A binder for the WXG100 family type VII secretion target from Streptosporangium had to solve a problem in helical packing. The site was a long, largely apolar surface, studded with aromatic rings and bordered by charged groups, and the side chains of an 84-residue minibinder had to cover it without crowding it or burying unpaired charges. All structures and binding outcomes described here came from computational prediction, and none was measured.

Target sequence: MVIYDGYEVDPQALRQRATAFTAAGTTLEDAKGRLKAALAAGGSPWGDDQYGKRFEKGYEPLMQAILQKLDESVEALHEIKRGLDVMATRYEEADRQSTVRP

Starting binder sequence: NKIEKLVKKLENFSDDIKDLVEEYDEKFEDQAEIIEKIKDKKSKEKAVEYFKELLELVILVLKLNPKNEKEAKKYEKLIKKIEN

Here is the predicted structure of the unmutated complex.
Amino acid sequence: MVIYDGYEVDPQALRQRATAFTAAGTTLEDAKGRLKAALAAGGSPWGDDQYGKRFEKGYEPLMQAILQKLDESVEALHEIKRGLDVMATRYEEADRQSTVRP
Amino acid sequence: NKIEKLVKKLENFSDDIKDLVEEYDEKFEDQAEIIEKIKDKKSKEKAVEYFKELLELVILVLKLNPKNEKEAKKYEKLIKKIEN
């Protein structure tokens, strides 16, 4: 744990936040790919009955809207992750140097 | 302060997602009700799987800003509903 500008900062927690965010985005991109592949193969994963078709019509726009927001922010998100990783590394290095013995 | 700037960017992105999902609020509830009506068990399980992955991302992003915790809990309840 490192004190920075009066704040208590945990480098591991910072990295965990960045990692969890990236993993969740990857999971949703995978879901888009799986759906695209299933539709190309000629069938909805949720069946062709009235409720399966209604789910498809509702789910796809929601998924696309979220993914589009992620895509619009992709460079900002990469900057955030890189910055958090750099900050966590700098705090870990400073903490290690503070504990160096003769 | 670089840490404050990074935290602010995360919180702004969280707020952007909150505004987006609020625009679709009725549709999220509708999707959960539609899932309950899917009769084929395999089809229903797939709908739960895909919708849960979307909701989990929304929840994670909302929680990047502590102000959005109440909204995140709304989607956590929705996951529990579709898993019943």

Each trial introduced several mutations into the template, the best design up to that point.

## Trial 1: positions 47, 49 and 64

The binder's Ala47 was changed to Tyr, Glu49 to Tyr and Leu64 to Tyr. Ala47 had rested on target Trp46 and Phe55, Glu49 had grazed target Arg34, and Leu64 had met target Phe21. The variant was predicted to bind less avidly than the template. Tyr47 hydrogen-bonded to target Asp49 and the nearby backbone, but binder Ile34 and Lys37 lost contact with target Tyr51. The larger ring may have pushed its neighbours aside.

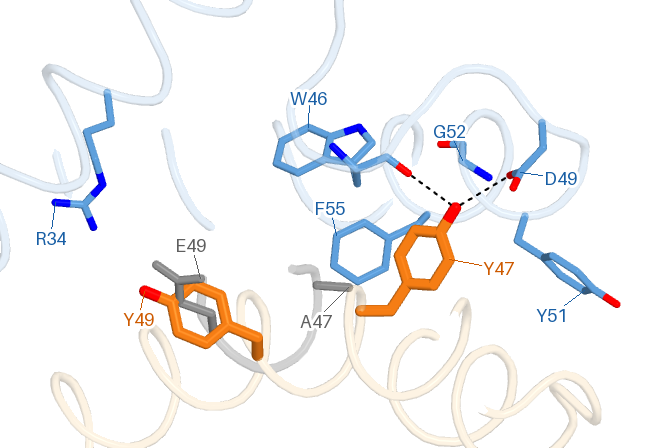
Ala47 to Tyr and Glu49 to Tyr near target Arg34, Trp46 and Phe55, with old side chains gray, new ones orange and target residues blue. Each close-up shows one of several predicted models, with close polar atoms joined by dashes; the text follows the consensus of the predictions, so the two can differ.

## Trial 2: positions 24, 47 and 53

Tyr24 to Ile, Ala47 to Pro and Glu53 to Gln came next. Tyr24 had covered target Leu62 and Ala65, while Glu53 had touched target Thr27 and formed a salt bridge with Arg34. The predicted effect was that binding became neither stronger nor weaker. Ile24 kept target Leu62, the compact Pro47 kept Phe55, and Gln53 hydrogen-bonded to Arg34, suggesting that a neutral polar partner could serve this arginine. The template was retained.

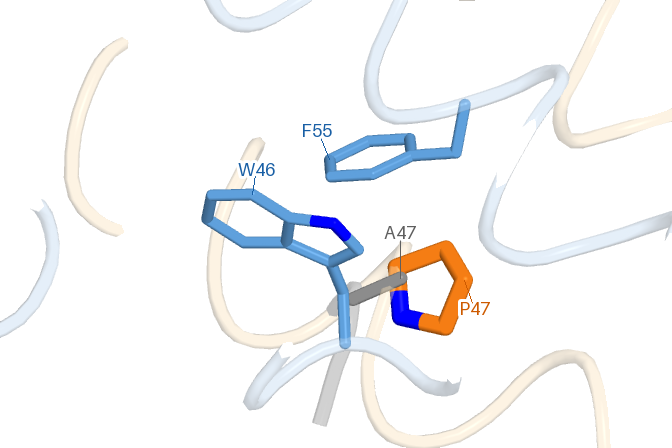
Ala47 to Pro beside target Trp46 and Phe55.

## Trial 3: positions 47, 51 and 54

Ala47 to Leu was combined with Phe51 to Ile and Leu54 to Glu. Phe51 had leaned on target Phe55, and Leu54 had sat among target Leu28, Tyr59, Leu62, Met63 and Ile66. The variant was expected to bind worse. The binder shifted, and Glu54 hydrogen-bonded to target Tyr59 but lost both leucines. Stripping water from a carboxylate in this apolar pocket plausibly cost more than hydrogen bonding repaid.

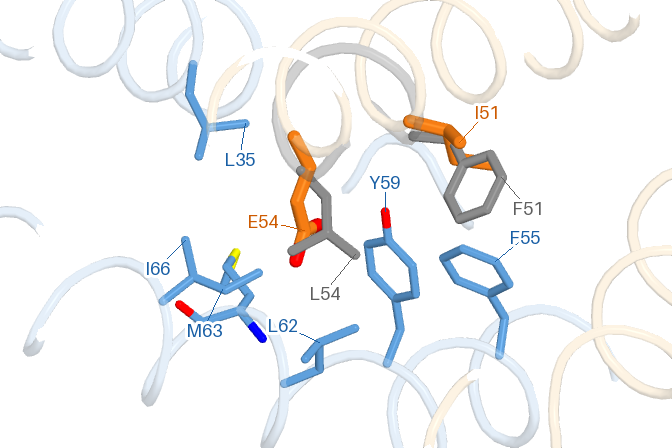
Leu54 to Glu and Phe51 to Ile near target Phe55, Tyr59 and Met63, with the old binder laid onto the new pose.

## Trial 4: positions 35, 38 and 50

The mutations were Ile35 to Leu, Ile38 to Val and Tyr50 to Arg. The original residues had touched, respectively, target Phe55, Tyr51, and a patch formed by Leu35, Trp46 and Tyr59. Together the changes weakened predicted binding. Binder Leu35 only brushed target Phe55, while Arg50 lost target Leu35 and approached target Arg34. Poorer packing and repulsion between the arginines were both possible causes.

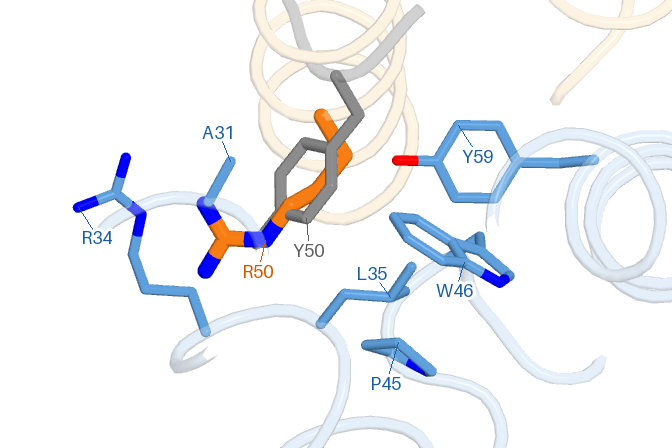
Tyr50 to Arg among target Arg34, Leu35, Trp46 and Tyr59.

## Trial 5: positions 6 and 60

Leu6 to Tyr was paired with Leu60 to Ala. Leu6 had lain against target Gly83, Leu84 and Met87, whereas Leu60 had scarcely reached target Ala20 and Ala24. Predicted binding improved, and the variant became the template. Tyr6 settled on target Ile80 and Leu84, and Ala60 met target Phe21. A flat ring may have suited the surface around the glycine, or trimming position 60 may have eased the second helix inward; the trial could not separate the two.

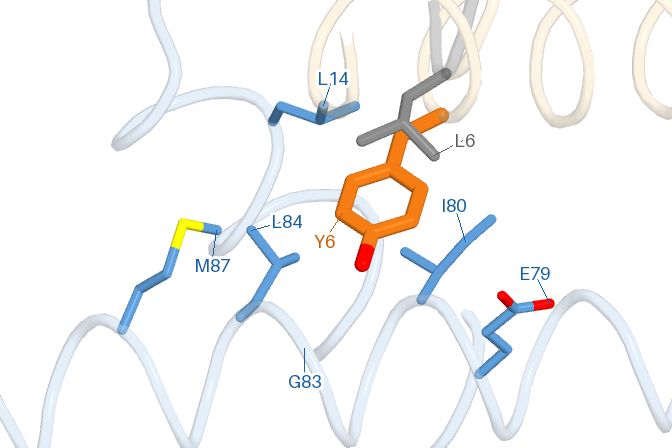
Leu6 to Tyr beside target Ile80, Gly83, Leu84 and Met87.

## Trial 6: positions 7, 38 and 61

Val7 to Glu, Ile38 to Phe and Val61 to Ala followed. Val7 had grazed target Leu14, the loop residue Ile38 had touched target Tyr51 and Gly52, and Val61 had met target Phe21. Set against the template, the variant was a stronger predicted binder, and all three mutations were carried forward. Phe38 extended to target Trp46 and Phe55, Glu7 lay along Val9 and Leu14, and Ala61 kept Phe21. Fuller coverage of the aromatic cluster was a plausible contribution, though no mutation was tested alone.

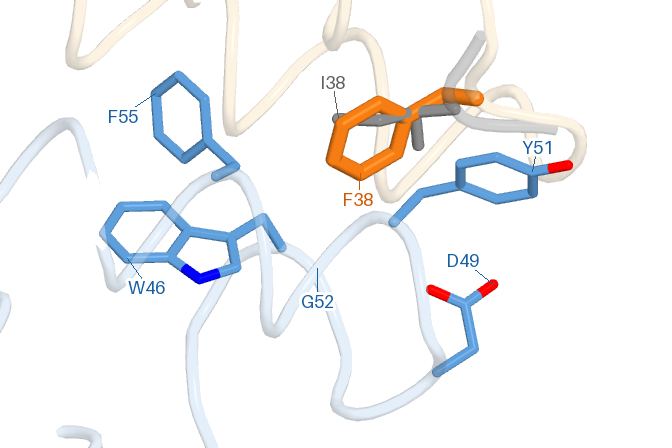
Ile38 to Phe among target Trp46, Tyr51, Gly52 and Phe55.

## Trial 7: positions 47 and 54

Ala47, now touching only target Phe55, was changed to Ser, and Leu54, in the pocket around target Met63 and Ile66, to Arg. The variant was predicted to bind far less avidly than the template. The binder could not be placed reliably, so no new contacts could be assigned. As with glutamate, a charge in the apolar pocket was a reasonable suspect, although the serine may have contributed.

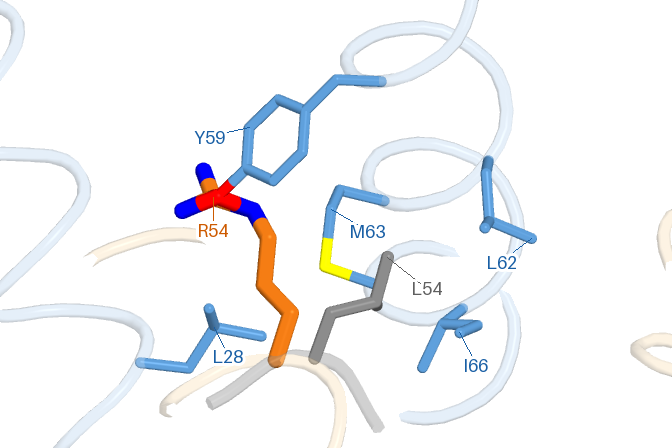
Leu54 to Arg, shown with target Leu28, Tyr59, Leu62, Met63 and Ile66.

## Trial 8: positions 51, 61 and 64

Phe51 to Trp accompanied Ala61 to Ser and Leu64 to Tyr. Phe51 had touched target Phe55, and the other two had shared target Phe21, with Leu64 also reaching Arg17. The computed effect was weaker binding. Trp51 added target Tyr59 and Leu62, but Ser61 made only marginal contact with target Phe21, and Tyr64 left it for Leu14 while keeping Arg17. Uncovering that ring may have outweighed the gains.

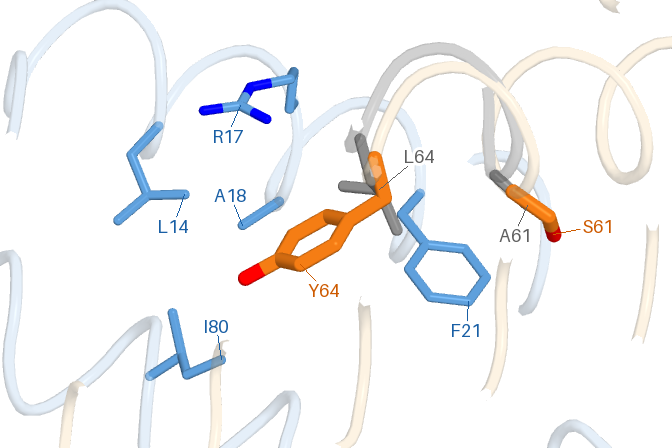
Leu64 to Tyr and Ala61 to Ser near target Leu14, Arg17 and Phe21.

## Trial 9: positions 47 and 61

Ala47 to Asn and Ala61 to Ile enlarged two residues that had faced target Phe55 and Phe21, respectively. The variant was expected to bind much worse. The binder moved, with Asn47 now against target Trp46 and Ile61 against target Leu28. One or both positions apparently had little room to spare.

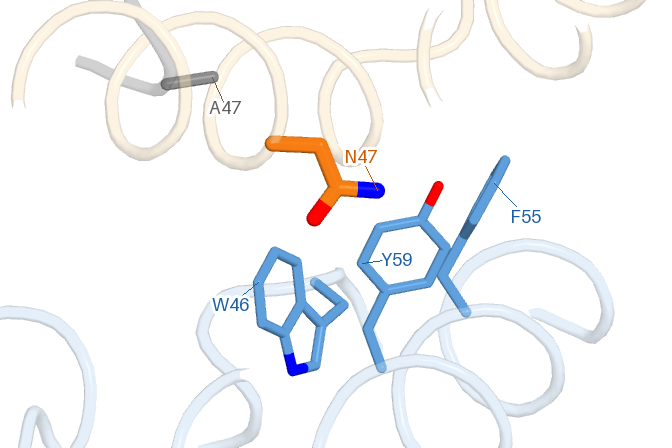
Ala47 to Asn near target Trp46, Phe55 and Tyr59.

## Trial 10: positions 1, 4 and 47

Three rings were introduced by Asn1 to Phe, Glu4 to Tyr and Ala47 to Tyr. Asn1 had lacked a stable partner, Glu4 had touched target Tyr7, and Ala47 target Phe55. These mutations greatly weakened predicted binding. The first two rings met the target's Tyr4. Tyr47 lay on target Trp46 and Phe55, both of which binder Phe38 lost, suggesting that the two rings competed for one space.

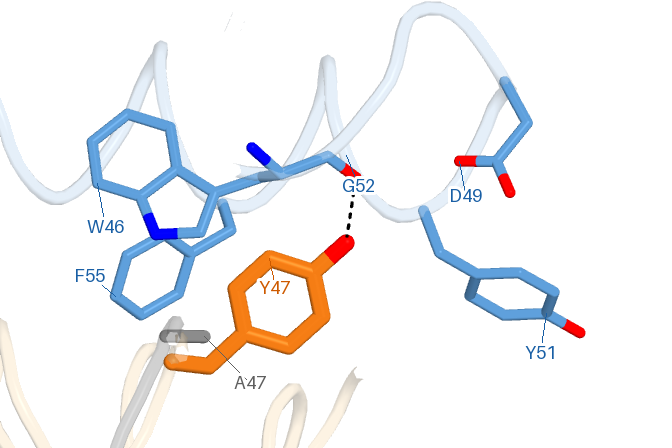
Ala47 to Tyr among target Trp46, Tyr51 and Phe55.

## Trial 11: positions 6 and 53

Tyr6 to Met was paired with Glu53 to Ala. Tyr6 had by now spanned target Ile80, Gly83, Leu84 and Met87, and Glu53 had kept its salt bridge to target Arg34. Predicted binding deteriorated sharply. Met6 touched the same residues as the tyrosine, while Ala53 merely grazed target Ala31. The loss of a polar partner for the arginine was the more visible cause, but a flexible methionine may also have packed less well than a ring.

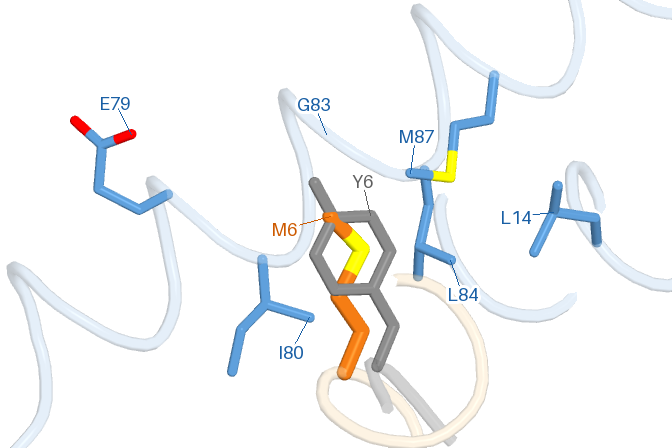
Tyr6 to Met beside target Ile80, Gly83, Leu84 and Met87.

## Trial 12: positions 21, 38 and 50

The mutations were Val21 to Asp, Phe38 to Trp and Tyr50 to Asp. Val21 had brushed target Ile66, Phe38 had occupied the aromatic cluster, and Tyr50 had touched target Ala31, Arg34, Leu35, Pro45, Trp46 and Tyr59. Relative to the template, the variant was a far weaker predicted binder. Asp21 found no lasting partner, and Trp38 preserved the phenylalanine's contacts. Asp50 hydrogen-bonded to target Trp46 but otherwise kept only Tyr59. Since arginine had also accompanied a decline here, the patch probably needed a broad, uncharged side chain.

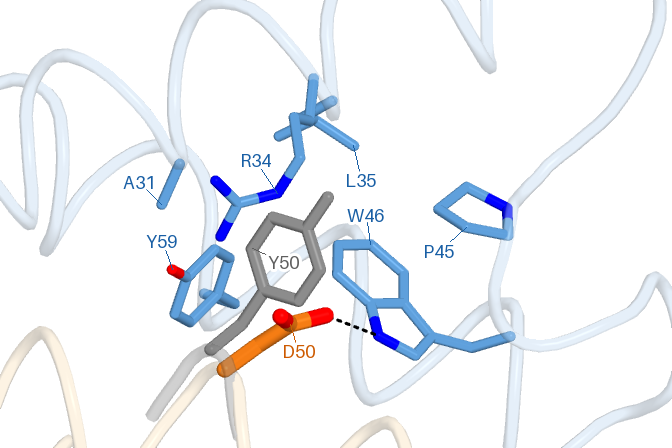
Tyr50 to Asp among target Leu35, Pro45, Trp46 and Tyr59.

## Trial 13: positions 20, 38 and 54

Leu20 to Trp was combined with Phe38 to Asn and Leu54 to Met. Leu20 had rested on target Ala65 and Ile66, Phe38 on the aromatic cluster, and Leu54 in its apolar pocket. The variant was predicted to bind less avidly than the template. Trp20 added target Lys69, but Asn38 retained only Tyr51 and Met54 lost Leu28. Thinner apolar packing at either place could have been responsible.

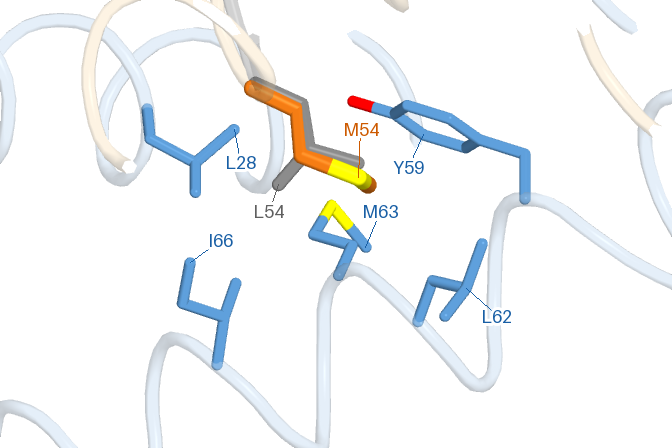
Leu54 to Met among target Leu28, Tyr59, Leu62, Met63 and Ile66.

## Trial 14: positions 7, 13 and 38

Glu7 to Val, Phe13 to Leu and Phe38 to Met came next. Glu7 had touched target Val9 and Leu14, and Phe13 target Phe21, Lys69, Leu70, Ser73 and Leu77, while Phe38 had filled the cluster. Modelled binding became neither stronger nor weaker, and the template stood. Val7 kept target Leu14, Leu13 kept Phe21, Ser73 and Leu77, and Met38 kept Tyr51 and Phe55. Smaller apolar groups seemed adequate, perhaps helped by a salt bridge between binder Lys9 and target Glu79.

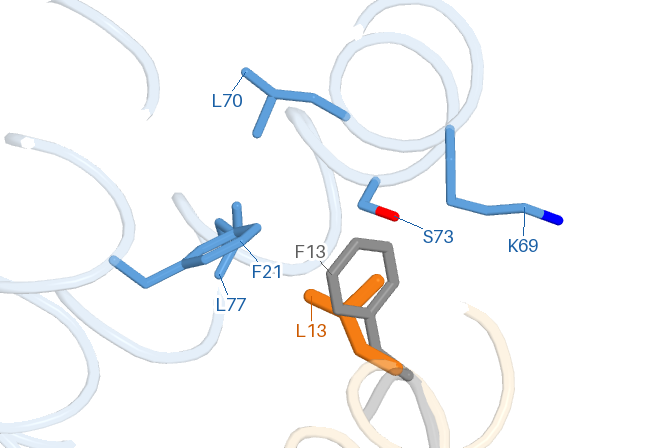
Phe13 to Leu among target Phe21, Lys69, Leu70, Ser73 and Leu77.

## Trial 15: positions 38 and 53

Phe38 to Ala and Glu53 to Lys altered residues that had engaged the target's aromatic cluster and Arg34, respectively. The variant was expected to bind worse. The binder shifted, Ala38 reached only target Tyr51, and Lys53 lay along target Arg34, Leu35 and Ala38 with no salt bridge. Both the charge reversal and the lost ring were plausible causes.

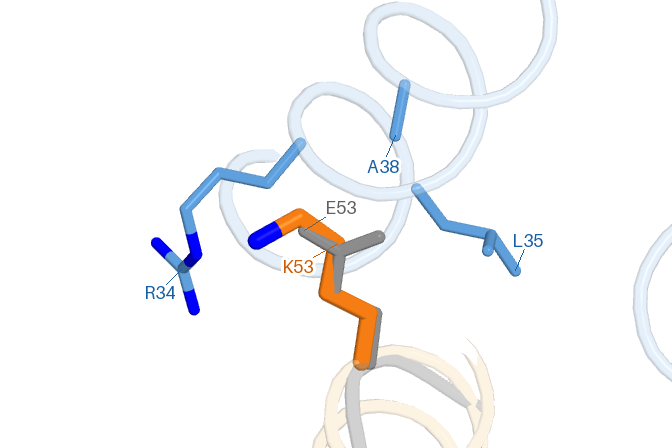
Glu53 to Lys near target Arg34, Leu35 and Ala38, with the old binder laid onto the new pose.

## Trial 16: positions 9 and 38

Lys9, which had touched target Ile80, was changed to Tyr, and Phe38, in the aromatic cluster, back to Ile. The pair left predicted binding essentially unchanged and was not adopted. Tyr9 hydrogen-bonded to target Ser73 and covered Ala76, Leu77 and Ile80, whereas Ile38 held only target Tyr51. A gain may have offset a loss, or neither may have mattered much.

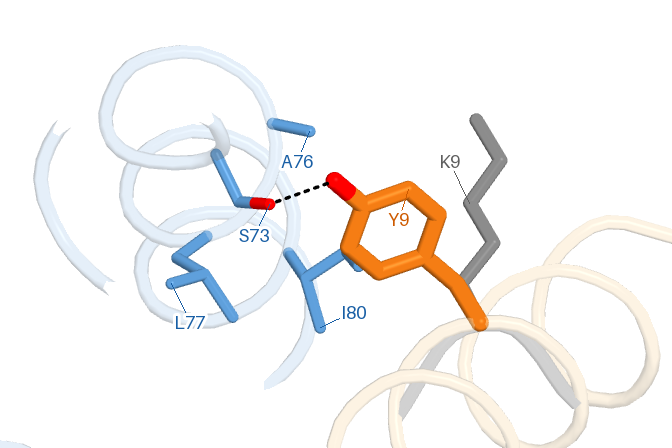
Lys9 to Tyr beside target Ser73, Ala76, Leu77 and Ile80.

## The resulting design

The best design came from trial 6 and carried Leu6 to Tyr, Val7 to Glu, Ile38 to Phe, Leu60 to Ala and Val61 to Ala. It was predicted to bind far better than the starting design, with a confidently modelled interface.

Final binder sequence: NKIEKYEKKLENFSDDIKDLVEEYDEKFEDQAEIIEKFKDKKSKEKAVEYFKELLELVIAALKLNPKNEKEAKKYEKLIKKIEN

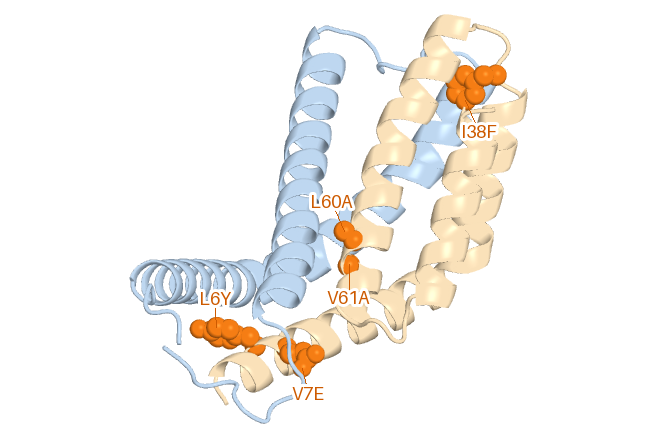
The final complex, with the target pale blue, the binder pale orange and side chains that differ from the start as orange spheres.

## What the target asked of a binder

Because mutations always came in groups, each preference remained an inference. The predictions favored Leu54 in the pocket between target Leu28 and Ile66, Tyr50 across target Leu35, Trp46 and Tyr59, and a polar partner for target Arg34 at position 53, either glutamate or glutamine. Tyr6 suited the surface around target Ile80 and Leu84. Positions 13 and 38 were best served by sizeable apolar groups, with phenylalanine in the best design and leucine and methionine, respectively, tolerated.

Elsewhere the predictions favored compact residues: alanine or proline at position 47, against target Phe55, and alanines at 60 and 61, which joined Leu64 on target Phe21. They disfavored charge at 50 or 54, alanine or lysine at 53, bulk or polarity at 47 or 61, and tyrosine at 64. New hydrogen bonds did not rescue the variants that gave up apolar packing to make them.